Scientist: The target is the DUF3343 domain-containing protein from Mobilibacterium timonense.

Target sequence: MENVSYYILSFDITSVVMEVWQELVATGIKACVMPTPRSVQASCGLSVRFQSSDLQAVREKMDDDFNDVGYKIFMAVKSGGHTSFEPL

Starting minibinder: SSSDEYEEELIKEIREDLEFLKKFIKLLRELERAGGYKESFNGYSEEELRAIIRILLRDIEREIEEVEGEGEYEELVKEFKELLKEFKSQ

In silico complex, binder last:
């Protein structure tokens, strides 16, 4: 019953985080900026979280509009009151 | 010169980051005006908004330290310090 609670996009540059976040919201995706979890290796202290049901839409948007941007996707998995982050 | 172009790109990045800082400060103020009863506002908690703002403040401060000697730089530093003062006064 351990399931993906949400996903995060991690980036190396703060301005890219904000640009991607604004574009996802404009597309109608429920996305939020959040502090980058300590276990996620990123140069930037901010990341974007989005609902697990939006994974395909987010992947398509990143491929279409941000294909030259360095990013990674992590799965946020909740287990035993802890959230862990696994690379997708 | 190429160093001037690099510095101009950094200044543009700082300006963009300041606009996002303003956006999150505005969201925090709106949550506070709503009485602070909501567990979330636009998908954010108060604690989360404060954490985001602190990270942006730190990142912008570092970016400003990398830029020297421009009139736009002086204006950006002034704007940043005003935002920092406003955030701390709550």
């Amino acid at each position: 019953m351990e399931n993906v609670s949400y996903y995060i996009l991690s980036f190396d540059i703060t301005s890219v985080v904000m640009e991607v976040w604004q574009e996802l919201v404009a597309t109608g995706i429920k996305a939020c900026v959040m502090p980058t979890p300590r276990s996620v290796q990123a140069s930037c202290g901010l990341s974007v979280r989005f609902q697990s049901s939006d994974l395909q839409a987010v992947r398509e948007k990143m491929d279409d509009d941000f294909n030259d941007v360095g990013y990674k996707i992590f799965m946020a998995v909740k287990s035993g009151g802890h959230t862990s982050f696994e690379p997708l | 010169s190429s160093s001037d172009e690099y510095e101009e790109e950094l200044i543009k990045e700082i300006r963009e980051d300041l606009e996002f800082l303003k956006k999150f400060i505005k969201l925090l103020r709106e949550l506070e005006r709503a009485g602070g009863y909501k567990e979330s506002f636009n998908g954010y908690s108060e604690e989360e908004l404060r954490a985001i703002i602190r990270i942006l403040l730190r990142d912008i401060e570092r970016e400003i330290e990398e830029v020297e000697g421009e009139g736009e730089y002086e204006e950006l530093v002034k704007e940043f310090k005003e935002l920092l003062k406003e955030f701390k006064s709550q």

Colleague: Every structure and outcome here is a computational prediction, with nothing measured in a lab.

Scientist: What do the binder mutations D17M, D59K and V77K do?

Colleague: Predicted affinity increases, and this becomes the working design. On the binder's first helix, Asp17 only grazes the target's Thr14 and Ser15, whereas Met17 packs against Thr14. On the second, Lys59 keeps the hydrogen bond Asp59 makes to Thr14, packs against it too, and bonds to the target's backbone at Cys44. Longer side chains seem to suit this spot, though neither is tested alone. Lys77, on the third helix, makes no lasting contact.

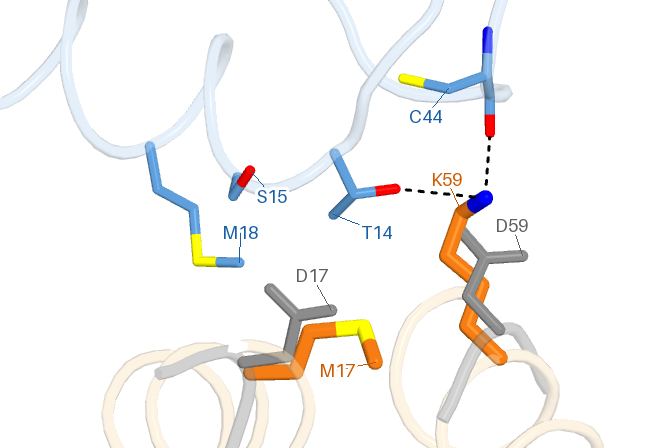
D59K and D17M near the target's Thr14, Ser15, Met18 and Cys44, with old side chains gray, new ones orange and target residues blue. Each close-up shows one of several predicted models, with close polar atoms joined by dashes; only those that persist from model to model count as bonds in the text.

Scientist: How about F20V, K23L and Y44V?

Colleague: That is expected to be a much weaker binder, with no reliable placement on the target. In the working design, Phe20 covers the target's Met18, Trp21 and Gln22, and Lys23 rests on Trp21. The binder's loop residue Tyr44 lies against Cys32 and Val33 and hydrogen-bonds to the Val33 backbone. Two small valines probably cannot replace those rings.

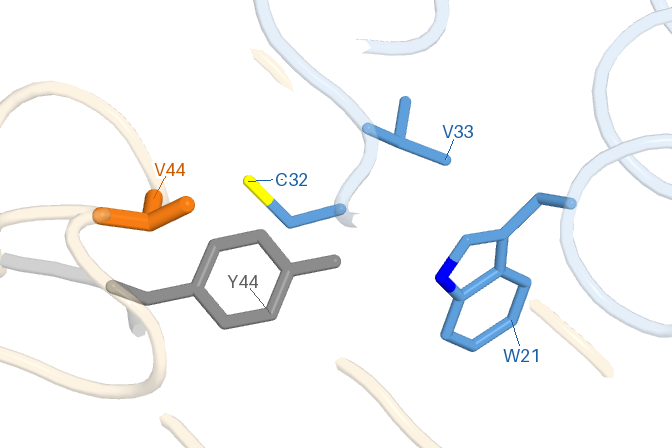
Y44V beside the target's Trp21, Cys32 and Val33.

Scientist: What comes of E9F, E16V and R50F?

Colleague: The result is expected to be a stronger binder, so all three are carried forward. Two first-helix glutamates with little or no contact become nonpolar: Phe9 reaches the target's Ile13, and Val16 settles against Ser15 and Met18. The binder's Glu13 also gains packing and a hydrogen bond with Ser15. Covering more nonpolar surface plausibly helps, while position 50 stays out of steady contact.

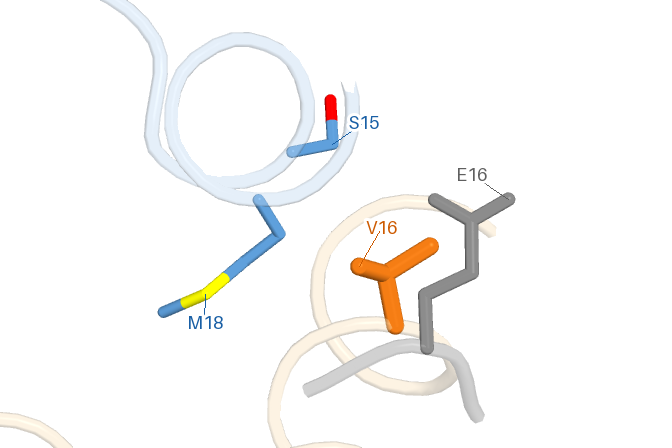
E16V with the target's Ser15 and Met18.

Scientist: And F20Y, I55L and L56Q?

Colleague: Predicted affinity decreases sharply, and no dependable complex emerges. The binder's Ile55 normally meets the target's Pro35 and Leu46, and Leu56 meets Met18 and Leu46. Glutamine brings an amide into that greasy patch while Tyr20 adds a hydroxyl nearby, either of which could be costly to bury.

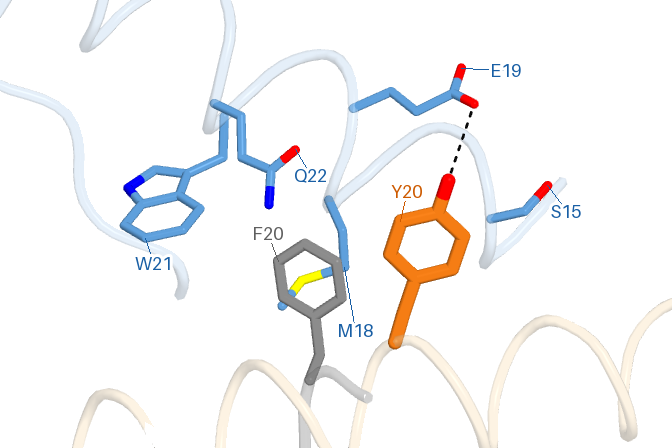
F20Y among the target's Ser15, Met18, Glu19, Trp21 and Gln22.

Scientist: Where do A51L, I52L and L56P lead?

Colleague: To a large decrease in predicted affinity, without a credible docked structure. All three are on the binder's second helix, where Ala51 brushes the target's Pro35 and Ile52 packs against Val33, Met34 and Leu46. Proline lacks the backbone hydrogen a helix needs, so Pro56 is my main suspect.

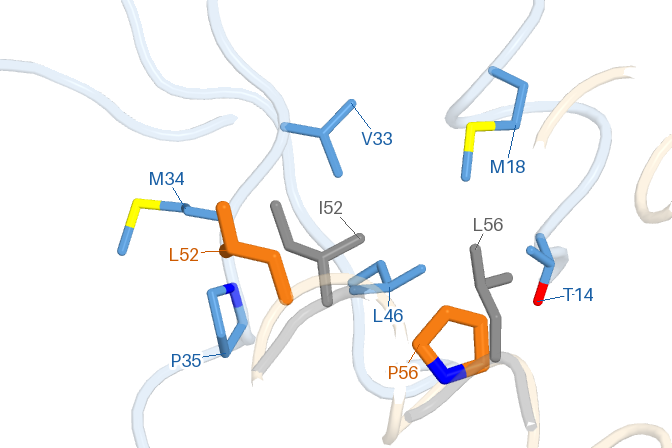
I52L and L56P overlaid on the earlier pose, near the target's Met18, Val33, Met34, Pro35 and Leu46.

Scientist: What about Y44F, A51V and L56K?

Colleague: This too is expected to be a far weaker binder, and its position is uncertain. Phe44 lacks the hydroxyl for bonding to the target's Val33, Val51 adds bulk near Pro35, and Lys56 puts a charge where leucine touches Met18 and Leu46. Their effects can't be separated.

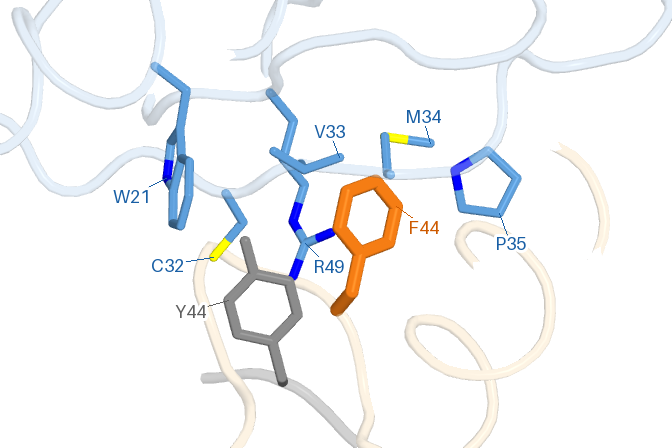
Y44F overlaid on the earlier pose, with the target's Trp21, Cys32, Val33 and Arg49.

Scientist: How does a round with F20L, E48Q and I52L go?

Colleague: Predicted affinity decreases, so the working design stays. Neutral Gln48, on the second helix, loses the salt bridge Glu48 makes with the target's Arg49. Leu20 keeps Met18 and Trp21 but not Gln22, and Leu52 trades Leu46 for Pro35. The binder's Phe24 also comes away from Met18 and Trp21, and Leu56 from Met18. New contacts from its Glu13 and Glu19 apparently don't compensate.

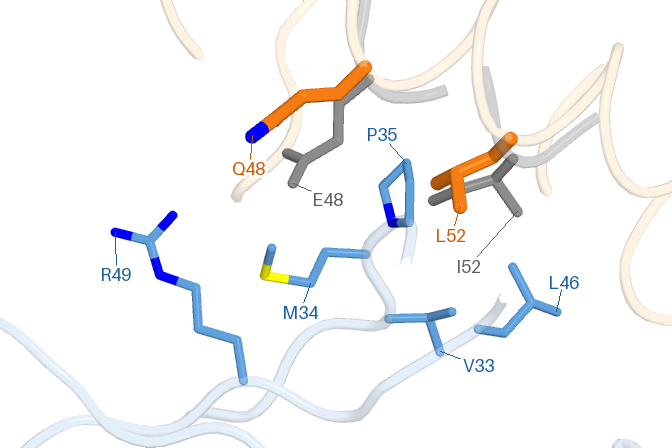
I52L and E48Q with the target's Val33, Met34, Pro35, Leu46 and Arg49.

Scientist: Suppose the mutations are F9M, N42Y, L56P and K59H?

Colleague: Expect a much weaker binder, with no trustworthy binding mode. Proline again threatens the second helix, and histidine may not reach the target's Cys44 as lysine does. Met9 replaces the ring on the target's Ile13, and Tyr42 enlarges a loop residue that only skims Cys32.

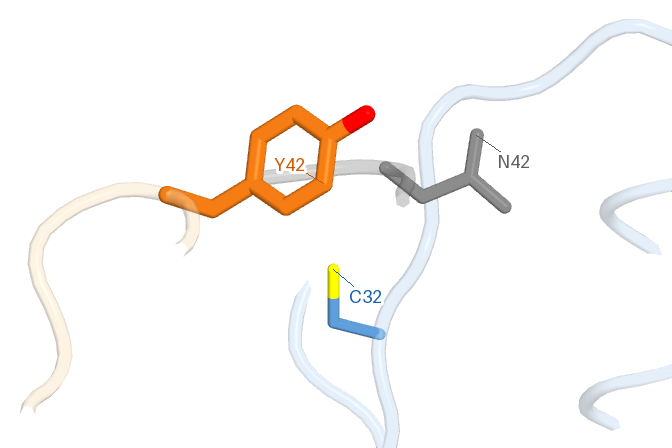
N42Y overlaid on the earlier pose, beside the target's Cys32.

Scientist: What happens with V16P, E48G and K59H?

Colleague: Predicted affinity decreases steeply, leaving no convincing complex. Proline may distort the first helix where Val16 meets the target's Ser15 and Met18. Glycine cannot pair with Arg49, and His59 puts the bonds to Thr14 and Cys44 at risk.

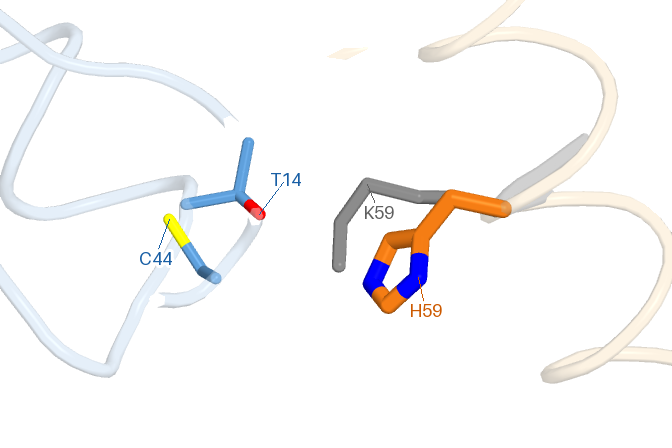
K59H overlaid on the earlier pose, with the target's Thr14 and Cys44.

Scientist: And F20N, I55L and L56F together?

Colleague: Predicted affinity is essentially unchanged, and they aren't adopted. The binder shifts, with Phe56 spreading across the target's Thr14, Val17, Met18, Trp21, Val33 and Leu46, well beyond leucine's reach. Asn20 keeps Met18 and hydrogen-bonds to Gln22, while Leu55 moves from Pro35 and Leu46 to Val33. The binder's Met17 gains contact with Met18, but Val16 and Phe24 lose theirs. Perhaps the new ring at 56 makes up for the one removed at 20.

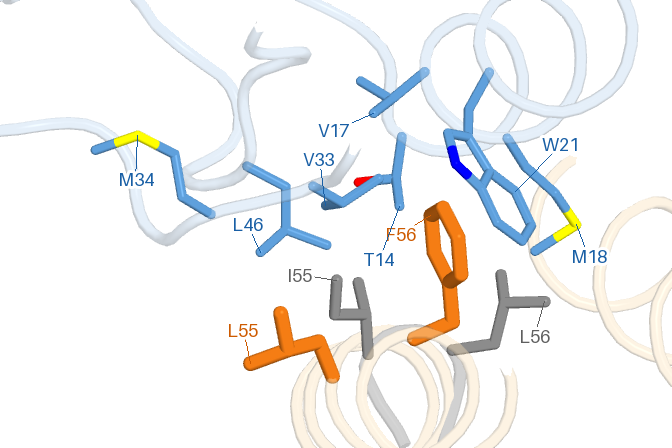
L56F and I55L, with the old binder overlaid on the new pose, near the target's Thr14, Val17, Met18, Trp21, Val33 and Leu46.

Scientist: What follows from K23Y, R29K, I53V and E70Q?

Colleague: An increase in predicted affinity, making this the working design. Lys23, which by now only grazes the target's Gln22, gives way to a tyrosine that packs against Trp21. An aromatic ring is a natural partner for tryptophan and the likeliest explanation, though it isn't isolated. Binder positions 29, 53 and 70 make no steady contact before or after.

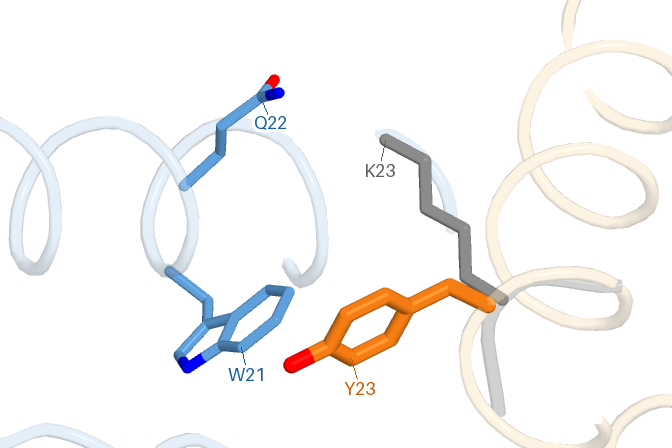
K23Y beside the target's Trp21 and Gln22.

Scientist: How do K12E, E48K and L56Y fare?

Colleague: That variant is expected to be a much weaker binder and cannot be placed reliably. Both charge reversals risk repulsion: Lys48 near the target's Arg49, and Glu12 near its Glu19, which Lys12 lightly touches. Tyr56 also brings a polar hydroxyl toward Met18 and Leu46.

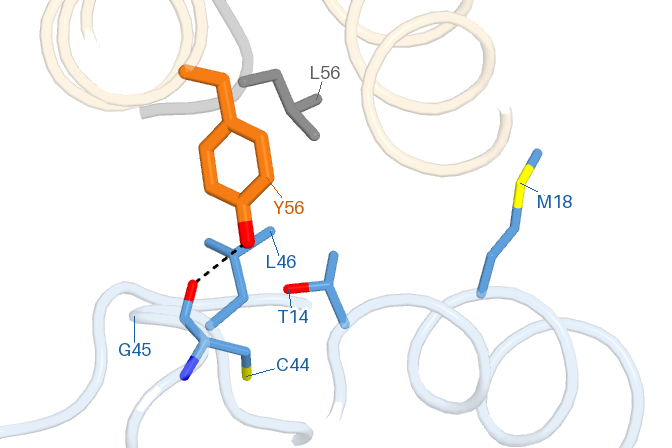
L56Y among the target's Thr14, Met18, Cys44, Gly45 and Leu46.

Scientist: What about E13F, V16L and L56I?

Colleague: Predicted affinity decreases greatly, with no clear docking. The binder's Glu13 hydrogen-bonds to the target's backbone at Thr14 and Ser15, and to the Ser15 side chain, which a phenyl ring cannot do. Leu16 and Ile56 remain nonpolar but change the shapes presented to Met18.

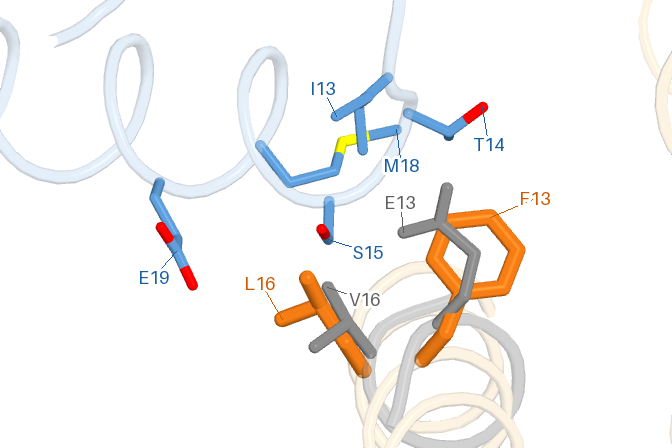
E13F and V16L overlaid on the earlier pose, near the target's Ile13, Thr14, Ser15, Met18 and Glu19.

Scientist: And E13M, I52L and K59R?

Colleague: A far weaker binder is expected, again without a dependable complex. Methionine cannot replace glutamate's bonds to the target's Thr14 and Ser15, and arginine may fit differently from lysine at Cys44. Ile52 now rests on Val33, Met34 and Pro35. Leucine there still docks in round seven, so it seems unlikely to be the whole cause.

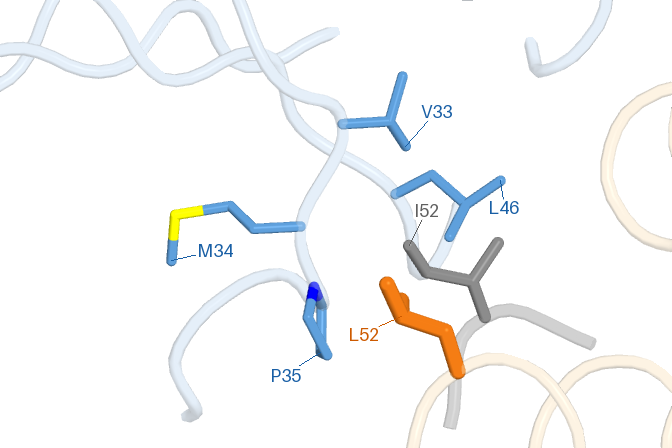
I52L with the target's Val33, Met34, Pro35 and Leu46.

Scientist: What is the effect of Y23W, E48D and L56A?

Colleague: Predicted affinity decreases heavily, and the binder's placement is unresolved. Alanine probably leaves a gap by the target's Met18 and Leu46. Aspartate keeps the charge but may fall short of Arg49, and Trp23 offers Trp21 a bulkier ring.

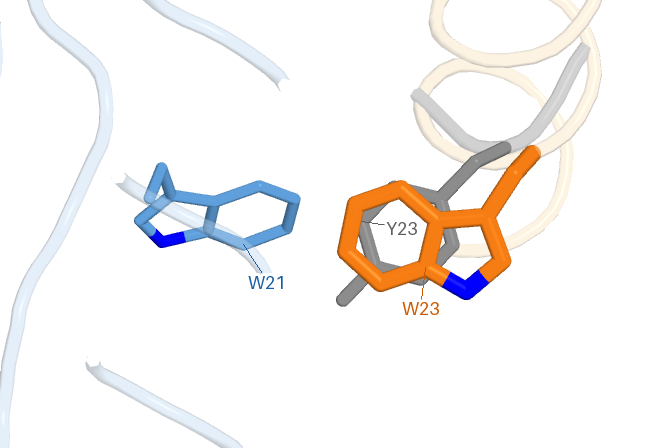
Y23W overlaid on the earlier pose, against the target's Trp21.

Scientist: How about F9I, N42Q, A51T and L56N?

Colleague: They are expected to give a much weaker binder, lacking a credible docked structure. Polar Asn56 seems a poor match for the target's Met18 and Leu46. Ile9 removes the ring from Ile13, while Gln42 and Thr51 alter only glancing contacts with Cys32 and Pro35.

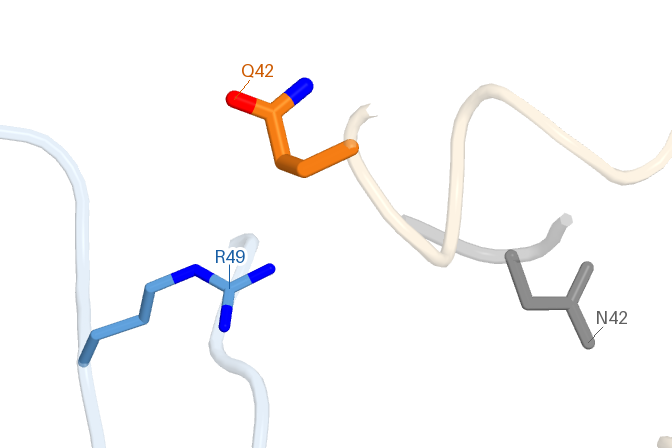
N42Q overlaid on the earlier pose, with the target's Arg49.

Scientist: What do V16Y, Y23L and L56M do?

Colleague: There is a large decrease in predicted affinity, and no reliable arrangement. Tyr16 may crowd the target's Ser15 and Met18, and Leu23 gives up the ring on Trp21. Met56 preserves the nonpolar character, which isn't enough in this combination.

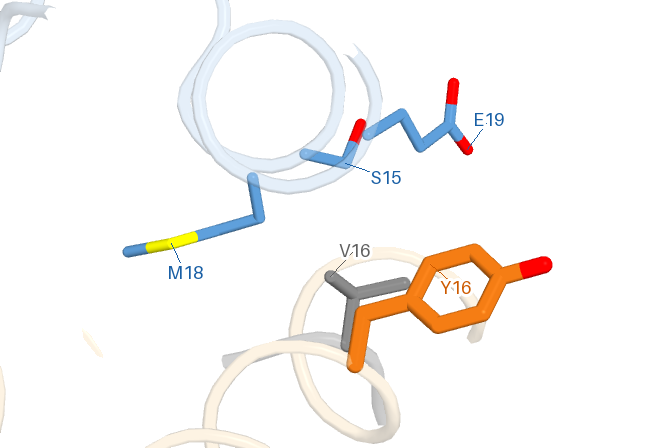
V16Y overlaid on the earlier pose, near the target's Ser15, Met18 and Glu19.

Scientist: And F9A, E13Q and L56Q?

Colleague: Predicted affinity decreases drastically, with the docking left uncertain. Ala9 is probably too short for the target's Ile13, neutral Gln13 may bond less well to Thr14 and Ser15, and Gln56 again places an amide by Met18 and Leu46.

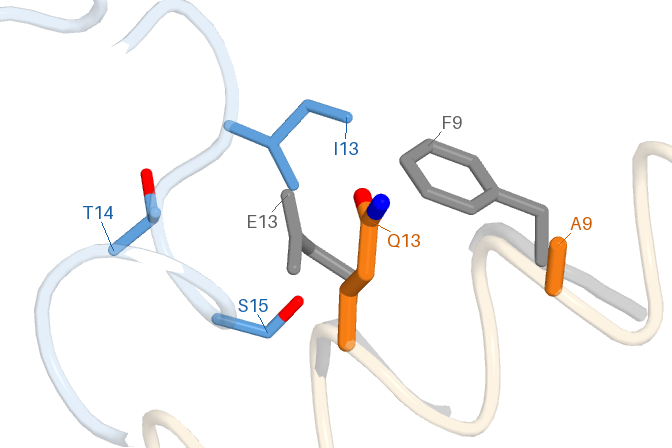
E13Q and F9A overlaid on the earlier pose, with the target's Ile13, Thr14 and Ser15.

Scientist: What happens with F9L, Y44F and L56V?

Colleague: It is expected to be a much weaker binder, although it still docks. Leu9 loses the target's Ile13, and Val56 hardly reaches Met18 and Leu46. Phe44 keeps Cys32 and Val33 and adds Trp21, but forfeits the hydrogen bond to the Val33 backbone. Those losses seem to outweigh the gains, which include Lys59 packing against Cys44.

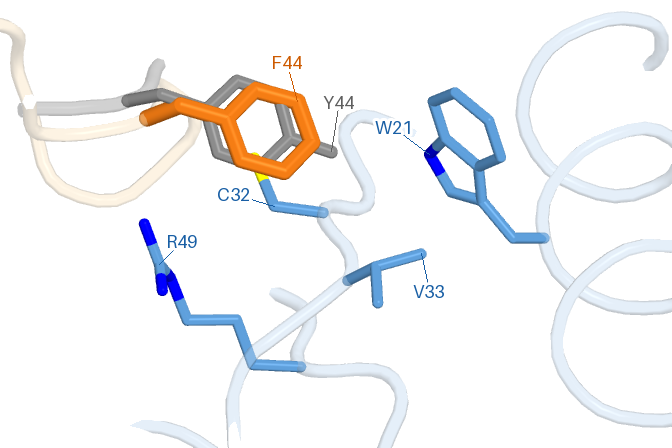
Y44F with the target's Trp21, Cys32, Val33 and Arg49.

Scientist: Which design comes out best overall?

Colleague: The working design from round eleven, which also carries the mutations from rounds one and three. It is expected to be a far stronger binder than the start, and its modelled interface is confident.

Final sequence: SSSDEYEEFLIKEIRVMLEFLKYFIKLLKELERAGGYKESFNGYSEEELFAIVRILLRKIEREIEEVEGQGEYEELKKEFKELLKEFKSQ

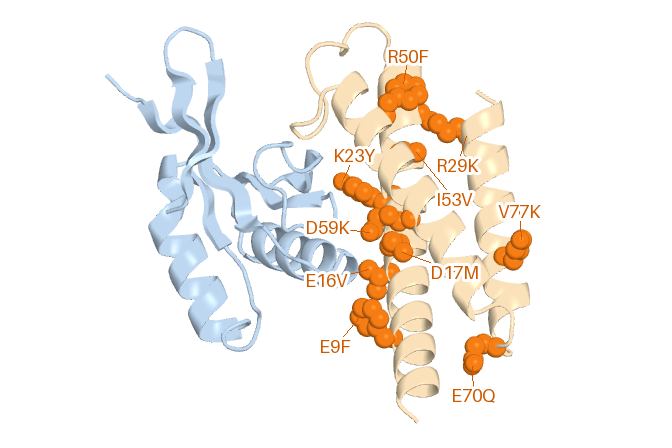
The final complex, with the target pale blue, the binder pale orange and side chains that differ from the start as orange spheres.

Scientist: So what does this target want from a binder?

Colleague: The predictions favor a nonpolar center ringed by polar contacts. Aromatic binder residues at 20, 23 and 24 cover the target's helix around Met18 and Trp21, extended by Phe9, Val16 and Met17 along the stretch from Ile13 to Met18. Ile52, Ile55 and Leu56 cover its Val33, Met34, Pro35 and Leu46. Leucine is the safest choice at 56: only phenylalanine holds level, alongside F20N and I55L and in a shifted pose.

At the edges, they favor Glu13 bonding to the target's Thr14 and Ser15, and Lys59 to Thr14 and Cys44. The binder's Tyr44 bonds to the Val33 backbone, while Glu48 and the Gly43 backbone engage Arg49.

Because the mutations come in groups, each individual preference is an inference. Still, the predictions argue against helical prolines, polar or smaller side chains at 56, like charges facing each other, and removing those hydrogen bonds or the salt bridge.